# Substitutions in a minibinder against an Xre/MbcA/ParS-like antitoxin

The target is the antitoxin Xre/MbcA/ParS-like toxin-binding domain-containing protein.

Target sequence: MLLQPIETTPSASQTPVITEEEAGALARTTVNLFRAWNLSDAEACILLGGLSARTWARWKEGQIGRIDRDLRMRMAHLMGIHKGLRYLFKDPARGYAWIRKPNDAFAGQSALDLMLRGEMADLSAMREWLDAERGAW

Starting binder sequence: MVDIEEAARQLEELFEEYKEARKTLSSDEAKDEFVKSLVDFFRRNGVKFPPSPAFLRWAVDVFLDDPEMMDFLFEIVLILLLMFGKQNQ

In silico complex, binder last:
Amino acid sequence: MLLQPIETTPSASQTPVITEEEAGALARTTVNLFRAWNLSDAEACILLGGLSARTWARWKEGQIGRIDRDLRMRMAHLMGIHKGLRYLFKDPARGYAWIRKPNDAFAGQSALDLMLRGEMADLSAMREWLDAERGAW
Amino acid sequence: MVDIEEAARQLEELFEEYKEARKTLSSDEAKDEFVKSLVDFFRRNGVKFPPSPAFLRWAVDVFLDDPEMMDFLFEIVLILLLMFGKQNQ
């Protein structure tokens, strides 16, 4: 068992170690988040790192299995992205619509187009971009 | 056998206490008190090893600043209670 570092004040930008039980709760929340974002099942699977359609269907039914570290980190980034959207757009519907709109800051691609590239770095970059737009550096 | 309705009532009270605390405390201070209250909430409902304080503080930071996102935090806490509470009823 690896001893955890002693941290007196965790940074707001740092994601803590996420246990398997905590990851399960986050998975349940991710289903609700993607429903609010009005994502298709295919889009959801891509954002979750290529999660299988069968596993995604089970998540939607509340049946959460084992969640590896990569997926835990993806969910944490997605929650941070959602937080950024909610701060940037007071009207939730405008934020959800914005993620699909072509954007000059993204060379004519949408935020969702960038996230659908499927890499962890695409999610972290979007989170960082949204944080910068709020002035939260 | 966790009493979900009572747990939900207790949790609603904690959210109301947070809203009241924000009238006099800074965001960070109120969130710290809320995390302490969440730990006590898990213990009162039979959970000996609640979610880590670091995870709870992170979740509070992510969700508690937006009233609409409080529903997600409420769900996370109840789901965790169900997952942990079954082992120690």

Every structure and binding outcome here comes from computation, with no experimental measurement behind it.

## Phenylalanine 55 to glutamine, glutamate 75 to glutamine

In the starting binder, Phe55 rests against target Glu22 and Leu26, and Glu75 hydrogen-bonds to target Asn32. With both replaced, predicted binding is greatly reduced. The variant cannot be placed reliably on the target. Losing the aromatic ring is a plausible cause, but the two effects cannot be separated.

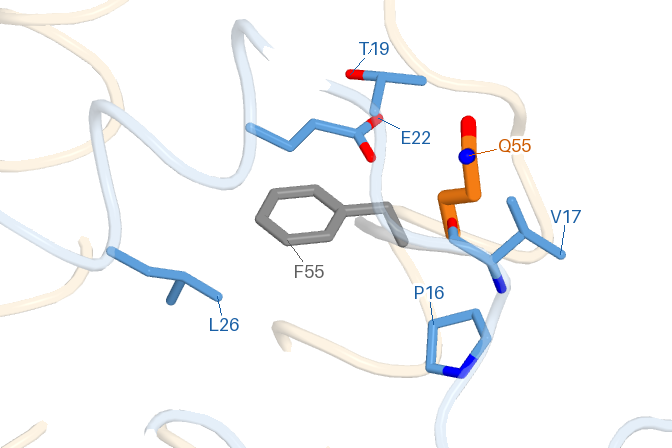
Phenylalanine 55 to glutamine, overlaid on the earlier pose near target Glu22 and Leu26, with the old side chain gray, the new one orange and target residues blue. Dashes in these pictures mark polar contacts in a single prediction; the text counts only contacts that most of the models share.

## Phenylalanine 55 to tryptophan, phenylalanine 72 to alanine, isoleucine 79 to valine, methionine 83 to phenylalanine

Besides Phe55, this variant replaces binder Phe72, which touches target Thr29, Asn32 and Leu33; Ile79, which meets target Ala25 and Arg28; and Met83, which meets target Glu21. Predicted binding is sharply reduced. No dependable arrangement of the complex emerges, and no single substitution can be blamed.

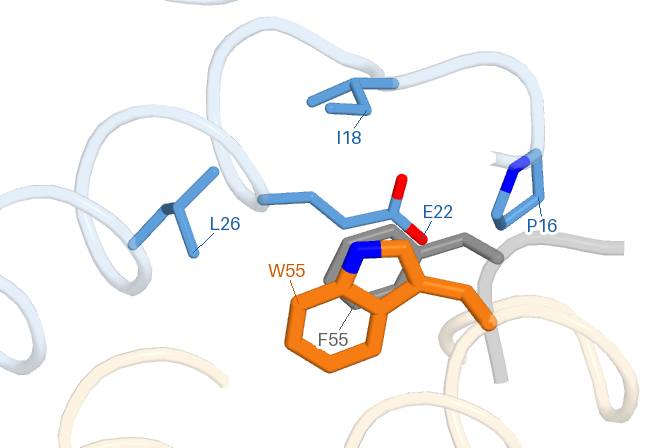
Phenylalanine 55 to tryptophan, with target Pro16, Ile18, Glu22 and Leu26.

## Proline 51 to tyrosine

Pro51, in a binder loop, only grazes target Glu22. Tyrosine here greatly reduces predicted binding. The binder's placement becomes uncertain. Proline restricts the backbone, so it may hold this loop in a useful shape despite making little contact.

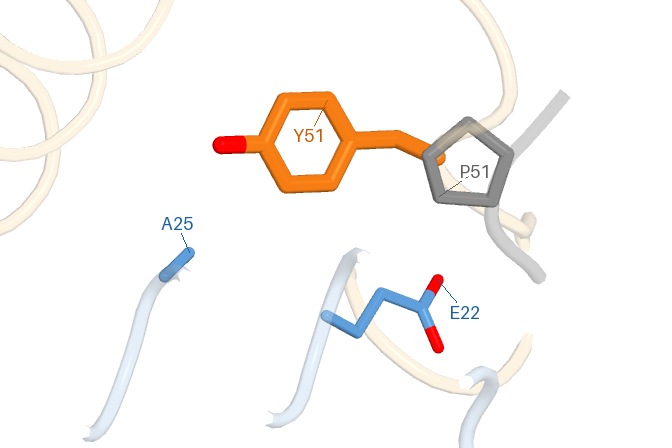
Proline 51 to tyrosine, near target Glu22 and Ala25.

## Valine 62 to threonine

Val62, on binder helix 3, lies against target Met79. Predicted binding is improved, making this the best design so far. Thr62 keeps that contact, while binder Met69 now reaches target Lys83 and binder Phe72 reaches target His82. A similarly shaped but more polar side chain may let its neighbors settle differently.

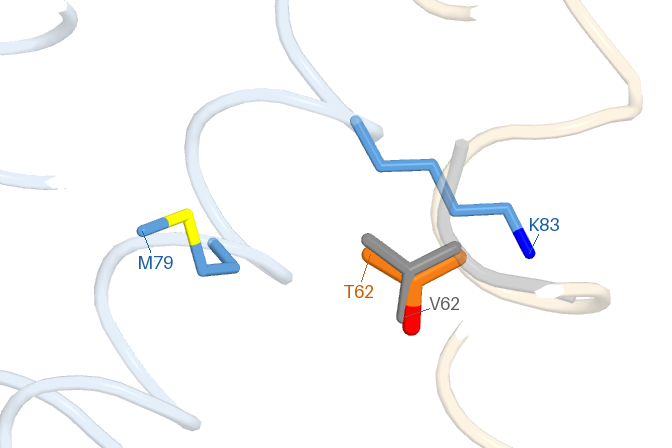
Valine 62 to threonine, with target Met79 and Lys83.

## Leucine 82 to glutamate

Leu82, on binder helix 4, has no lasting contact with the target. The substitution improves predicted binding and is carried forward alongside Thr62. Glu82 brushes target Arg28, so attraction between opposite charges is a likely contributor.

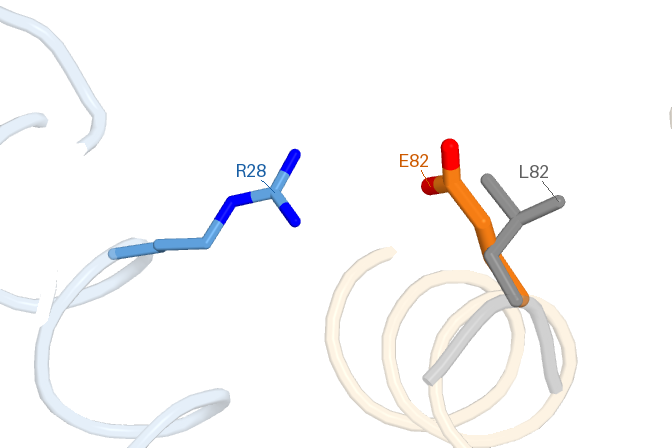
Leucine 82 to glutamate, beside target Arg28.

## Isoleucine 79 to alanine

On binder helix 4, Ile79 sits against target Ala25 and Arg28. Relative to the best design so far, predicted binding is reduced. Alanine reaches the same partners, but binder Glu68 loses its salt bridge to target Arg86. In this setting, the smaller side chain may shift how the helix sits.

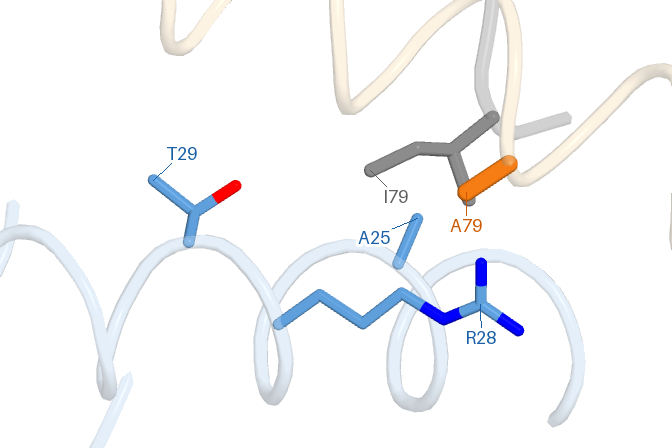
Isoleucine 79 to alanine, with target Ala25, Arg28 and Thr29.

## Phenylalanine 72 to leucine

Binder Phe72, also on helix 4, currently contacts target Thr29 and His82. With leucine, predicted binding is reduced. Leu72 only skims those residues, and binder Leu80 loses contact with target Glu21. Leucine seems to lack the ring's reach in this arrangement.

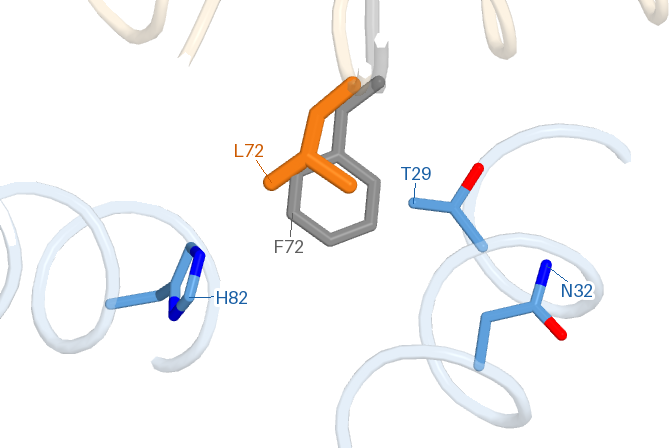
Phenylalanine 72 to leucine, with target Thr29, Asn32 and His82.

## Glutamate 68 to tyrosine, isoleucine 79 to glutamine

Binder Glu68 forms a salt bridge with target Arg86, and binder Ile79 touches target Ala25 and Arg28. Together the substitutions reduce predicted binding. Tyr68 lies against target Arg86 and Pro92 without pairing charges, and Gln79 keeps only target Arg28. Losing either the salt bridge or the nonpolar contact with Ala25 could be responsible.

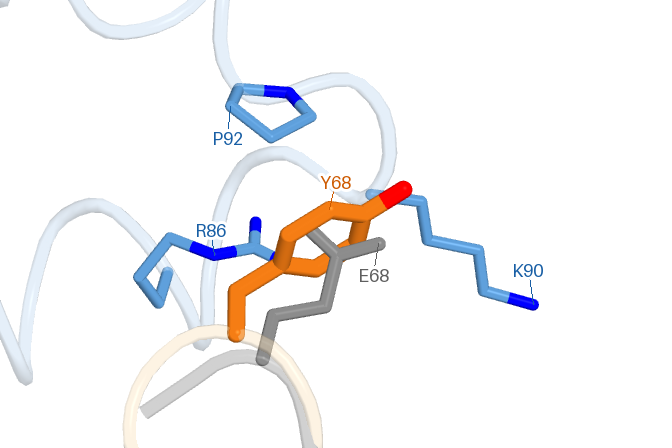
Glutamate 68 to tyrosine, with target Arg86, Lys90 and Pro92.

## Glutamine 87 to arginine

Near the end of binder helix 4, Gln87 hydrogen-bonds to target Glu21. Predicted binding is essentially unchanged, so glutamine stays. Arg87 makes a salt bridge to the same glutamate, apparently trading one polar interaction for another of similar value.

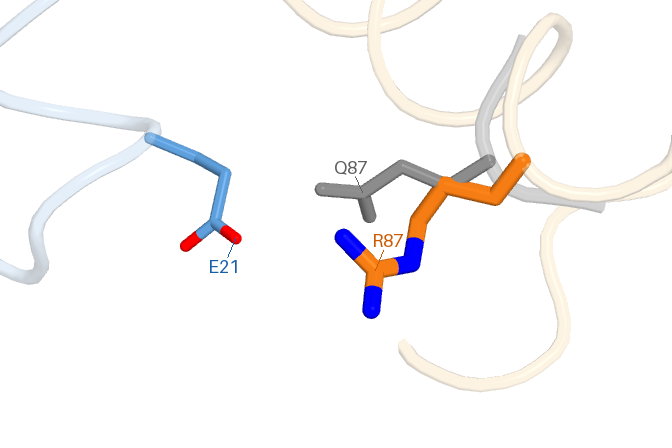
Glutamine 87 to arginine, beside target Glu21.

## Aspartate 61 to glutamate

Asp61, on binder helix 3, shares a backbone hydrogen bond with target Lys83. Lengthening the side chain leaves predicted binding about the same, and aspartate is retained. Glu61 keeps the bond, adds a salt bridge to Lys83 and touches target Ala12. The cost of ordering a flexible side chain and displacing its water may offset these additions.

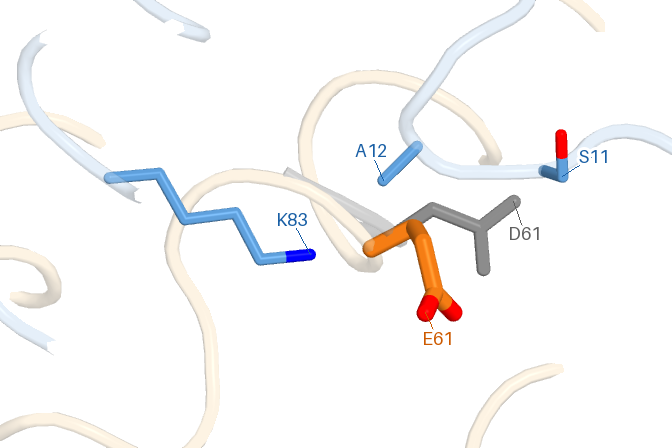
Aspartate 61 to glutamate, with target Ser11, Ala12 and Lys83.

## Glutamine 87 to methionine

This variant again replaces binder Gln87, the hydrogen-bond partner of target Glu21. Predicted binding is greatly reduced. Met87 finds no stable partner. Binder Ser52 gains a hydrogen bond to target Glu22, but binder Asp66 loses its salt bridge to target Arg86, and binder Leu80 leaves Glu21. Since arginine is tolerated, position 87 probably needs a hydrogen-bond donor.

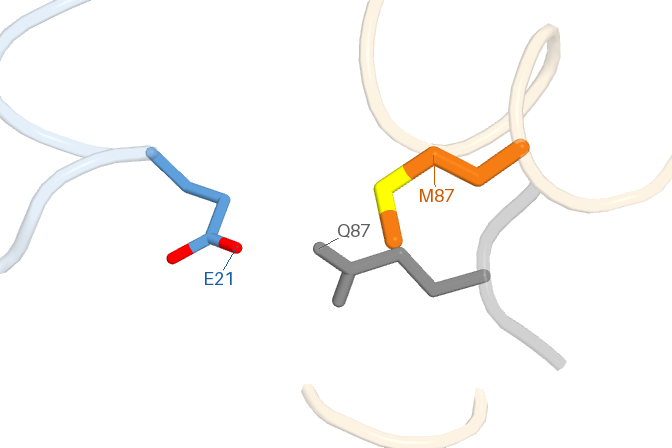
Glutamine 87 to methionine, beside target Glu21.

## Phenylalanine 63 to serine

Phe63, on binder helix 3, presses against target Met79. Serine brings a large reduction in predicted binding. Ser63 makes no persistent contact, and its surroundings rearrange: binder Leu64 meets target Lys83 and Tyr87, while binder Asp66 loses its salt bridge and binder Met69 leaves target His82. The ring likely provides hydrophobic packing that positions this region.

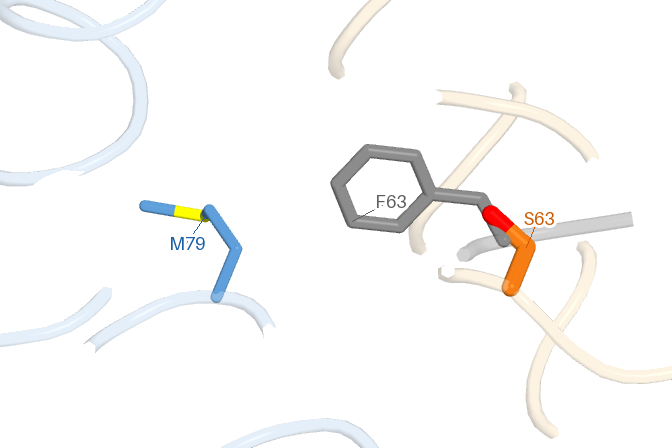
Phenylalanine 63 to serine, beside target Met79.

## Isoleucine 76 to leucine, methionine 83 to isoleucine

On binder helix 4, Ile76 touches target Thr29 and Met83 touches target Glu21. Predicted binding is improved, and both substitutions join the best design so far. Leu76 moves onto target Ala25 and Leu26, while Ile83 covers target Glu21 and Ala25. Binder Phe84 gains target Glu22, although binder Phe72 and Leu80 lose target Thr29 and Glu21, respectively. The pair may fit more closely around Ala25, but neither substitution is tested alone.

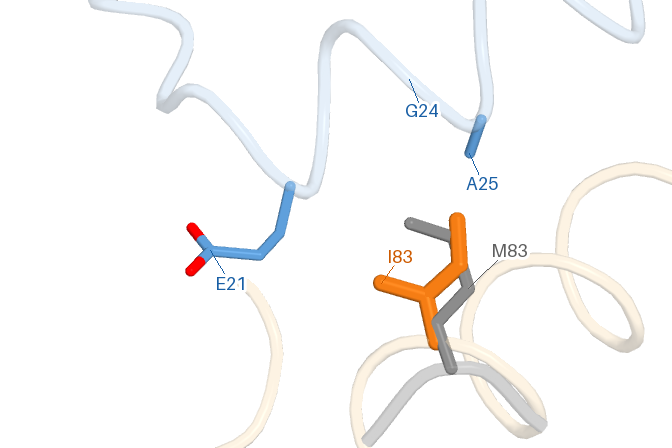
Methionine 83 to isoleucine, with target Glu21, Gly24 and Ala25.

## Isoleucine 4 to methionine, aspartate 71 to lysine, phenylalanine 72 to leucine, isoleucine 79 to alanine

Binder Ile4 (helix 1) and Asp71 (helix 4) make no sustained target contact. Binder Phe72 now meets target Asn32 and Leu33, and Ile79 still meets target Ala25 and Arg28. The combination improves predicted binding, and all four substitutions are kept.

Met4 and Lys71 remain without steady partners, Leu72 contacts target Thr29 and Asn32, and Ala79 contacts target Ala25. Binder Phe63 gains target Thr29, and binder Ile83 gains target Gly24. Leu72 and Ala79 each reduce predicted binding when introduced alone into the earlier design. Together, and with Leu76 and Ile83 present, they may let the helix lie closer, though Met4 or Lys71 could also contribute.

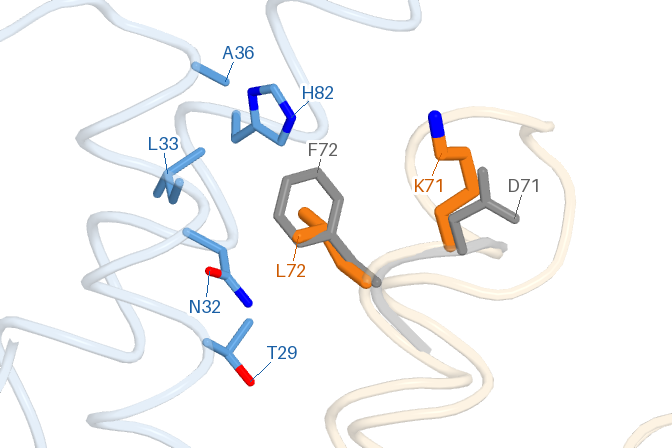
Phenylalanine 72 to leucine and aspartate 71 to lysine, near target Thr29, Asn32, Leu33 and His82.

## Phenylalanine 55 to glutamate

Phe55, on binder helix 3, now nestles against target Pro16, Ile18 and Glu22. Predicted binding is sharply reduced. The complex has no trustworthy modelled arrangement. Glutamate probably suits neither the nonpolar residues nor the like-charged Glu22.

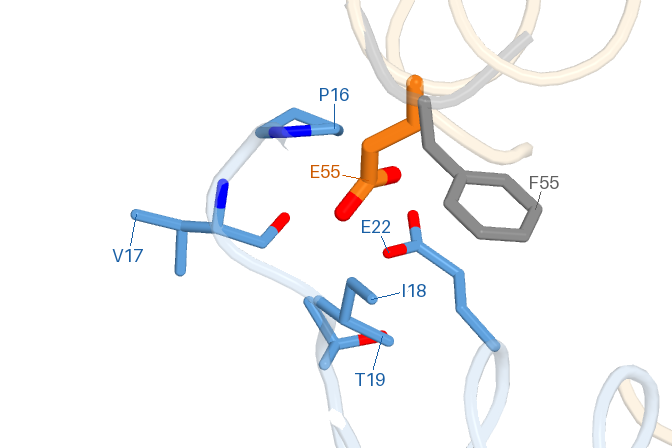
Phenylalanine 55 to glutamate, overlaid on the earlier pose near target Pro16, Ile18 and Glu22.

## Leucine 72 to aspartate, leucine 80 to isoleucine

Binder Leu72 contacts target Thr29 and Asn32, and binder Leu80 contacts target Glu22 and Ala25. In this variant, predicted binding is reduced. Asp72 instead hydrogen-bonds to target His82, and Ile80 retains only Ala25. Lost packing at either position may outweigh the new bond.

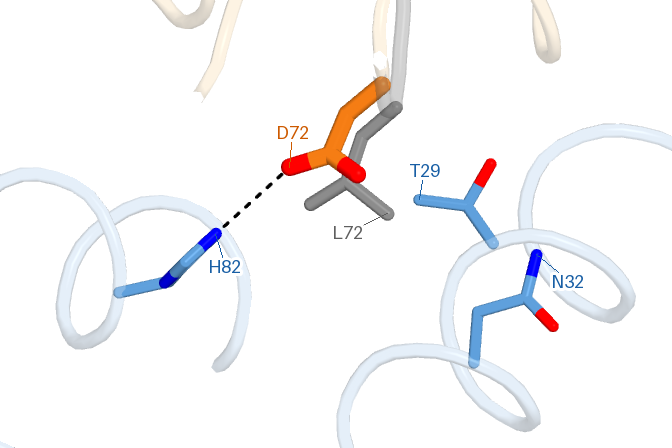
Leucine 72 to aspartate, with target Thr29, Asn32 and His82.

## The final design

The best design overall carries Met4, Thr62, Lys71, Leu72, Leu76, Ala79, Glu82 and Ile83. Its predicted binding is greatly improved over the start, and its interface is modelled with confidence.

Final binder sequence: MVDMEEAARQLEELFEEYKEARKTLSSDEAKDEFVKSLVDFFRRNGVKFPPSPAFLRWAVDTFLDDPEMMKLLFELVLALLEIFGKQNQ

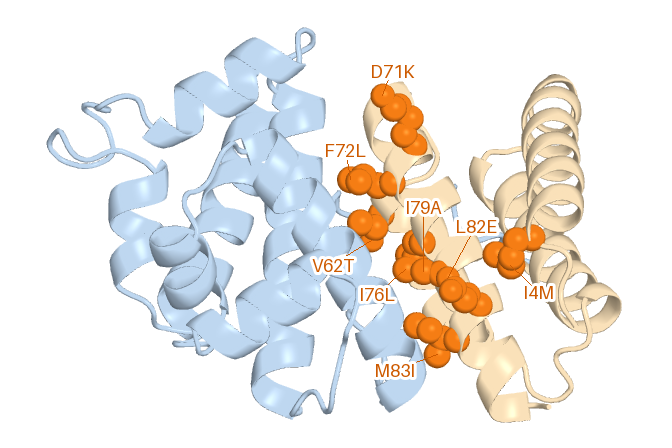
The final complex, with the target pale blue, the binder pale orange and side chains that differ from the start as orange spheres.

## What this target wants from a binder

The predictions favor aromatic packing from binder helix 3: Phe55 against target Pro16, Ile18 and Glu22, and Phe63 against target Thr29 and Met79. Binder Thr62 also meets Met79, as does Trp58, which is never varied.

On helix 4, they favor aliphatic side chains at binder positions 72, 76, 79, 80 and 83, covering the target helix around Ala25 and Thr29. Their sizes are best judged together, because Leu72 and Ala79 are favored only as part of a combination.

Around this core, the modelled interface uses complementary polar groups: acidic binder Asp66 and Glu82 face target Arg86 and Arg28, and glutamine or arginine at binder position 87 suits target Glu21. An added salt bridge does not by itself improve predicted binding.

The predictions argue against replacing binder Phe55 or Phe63 with polar residues, Pro51 with tyrosine, or Gln87 with methionine.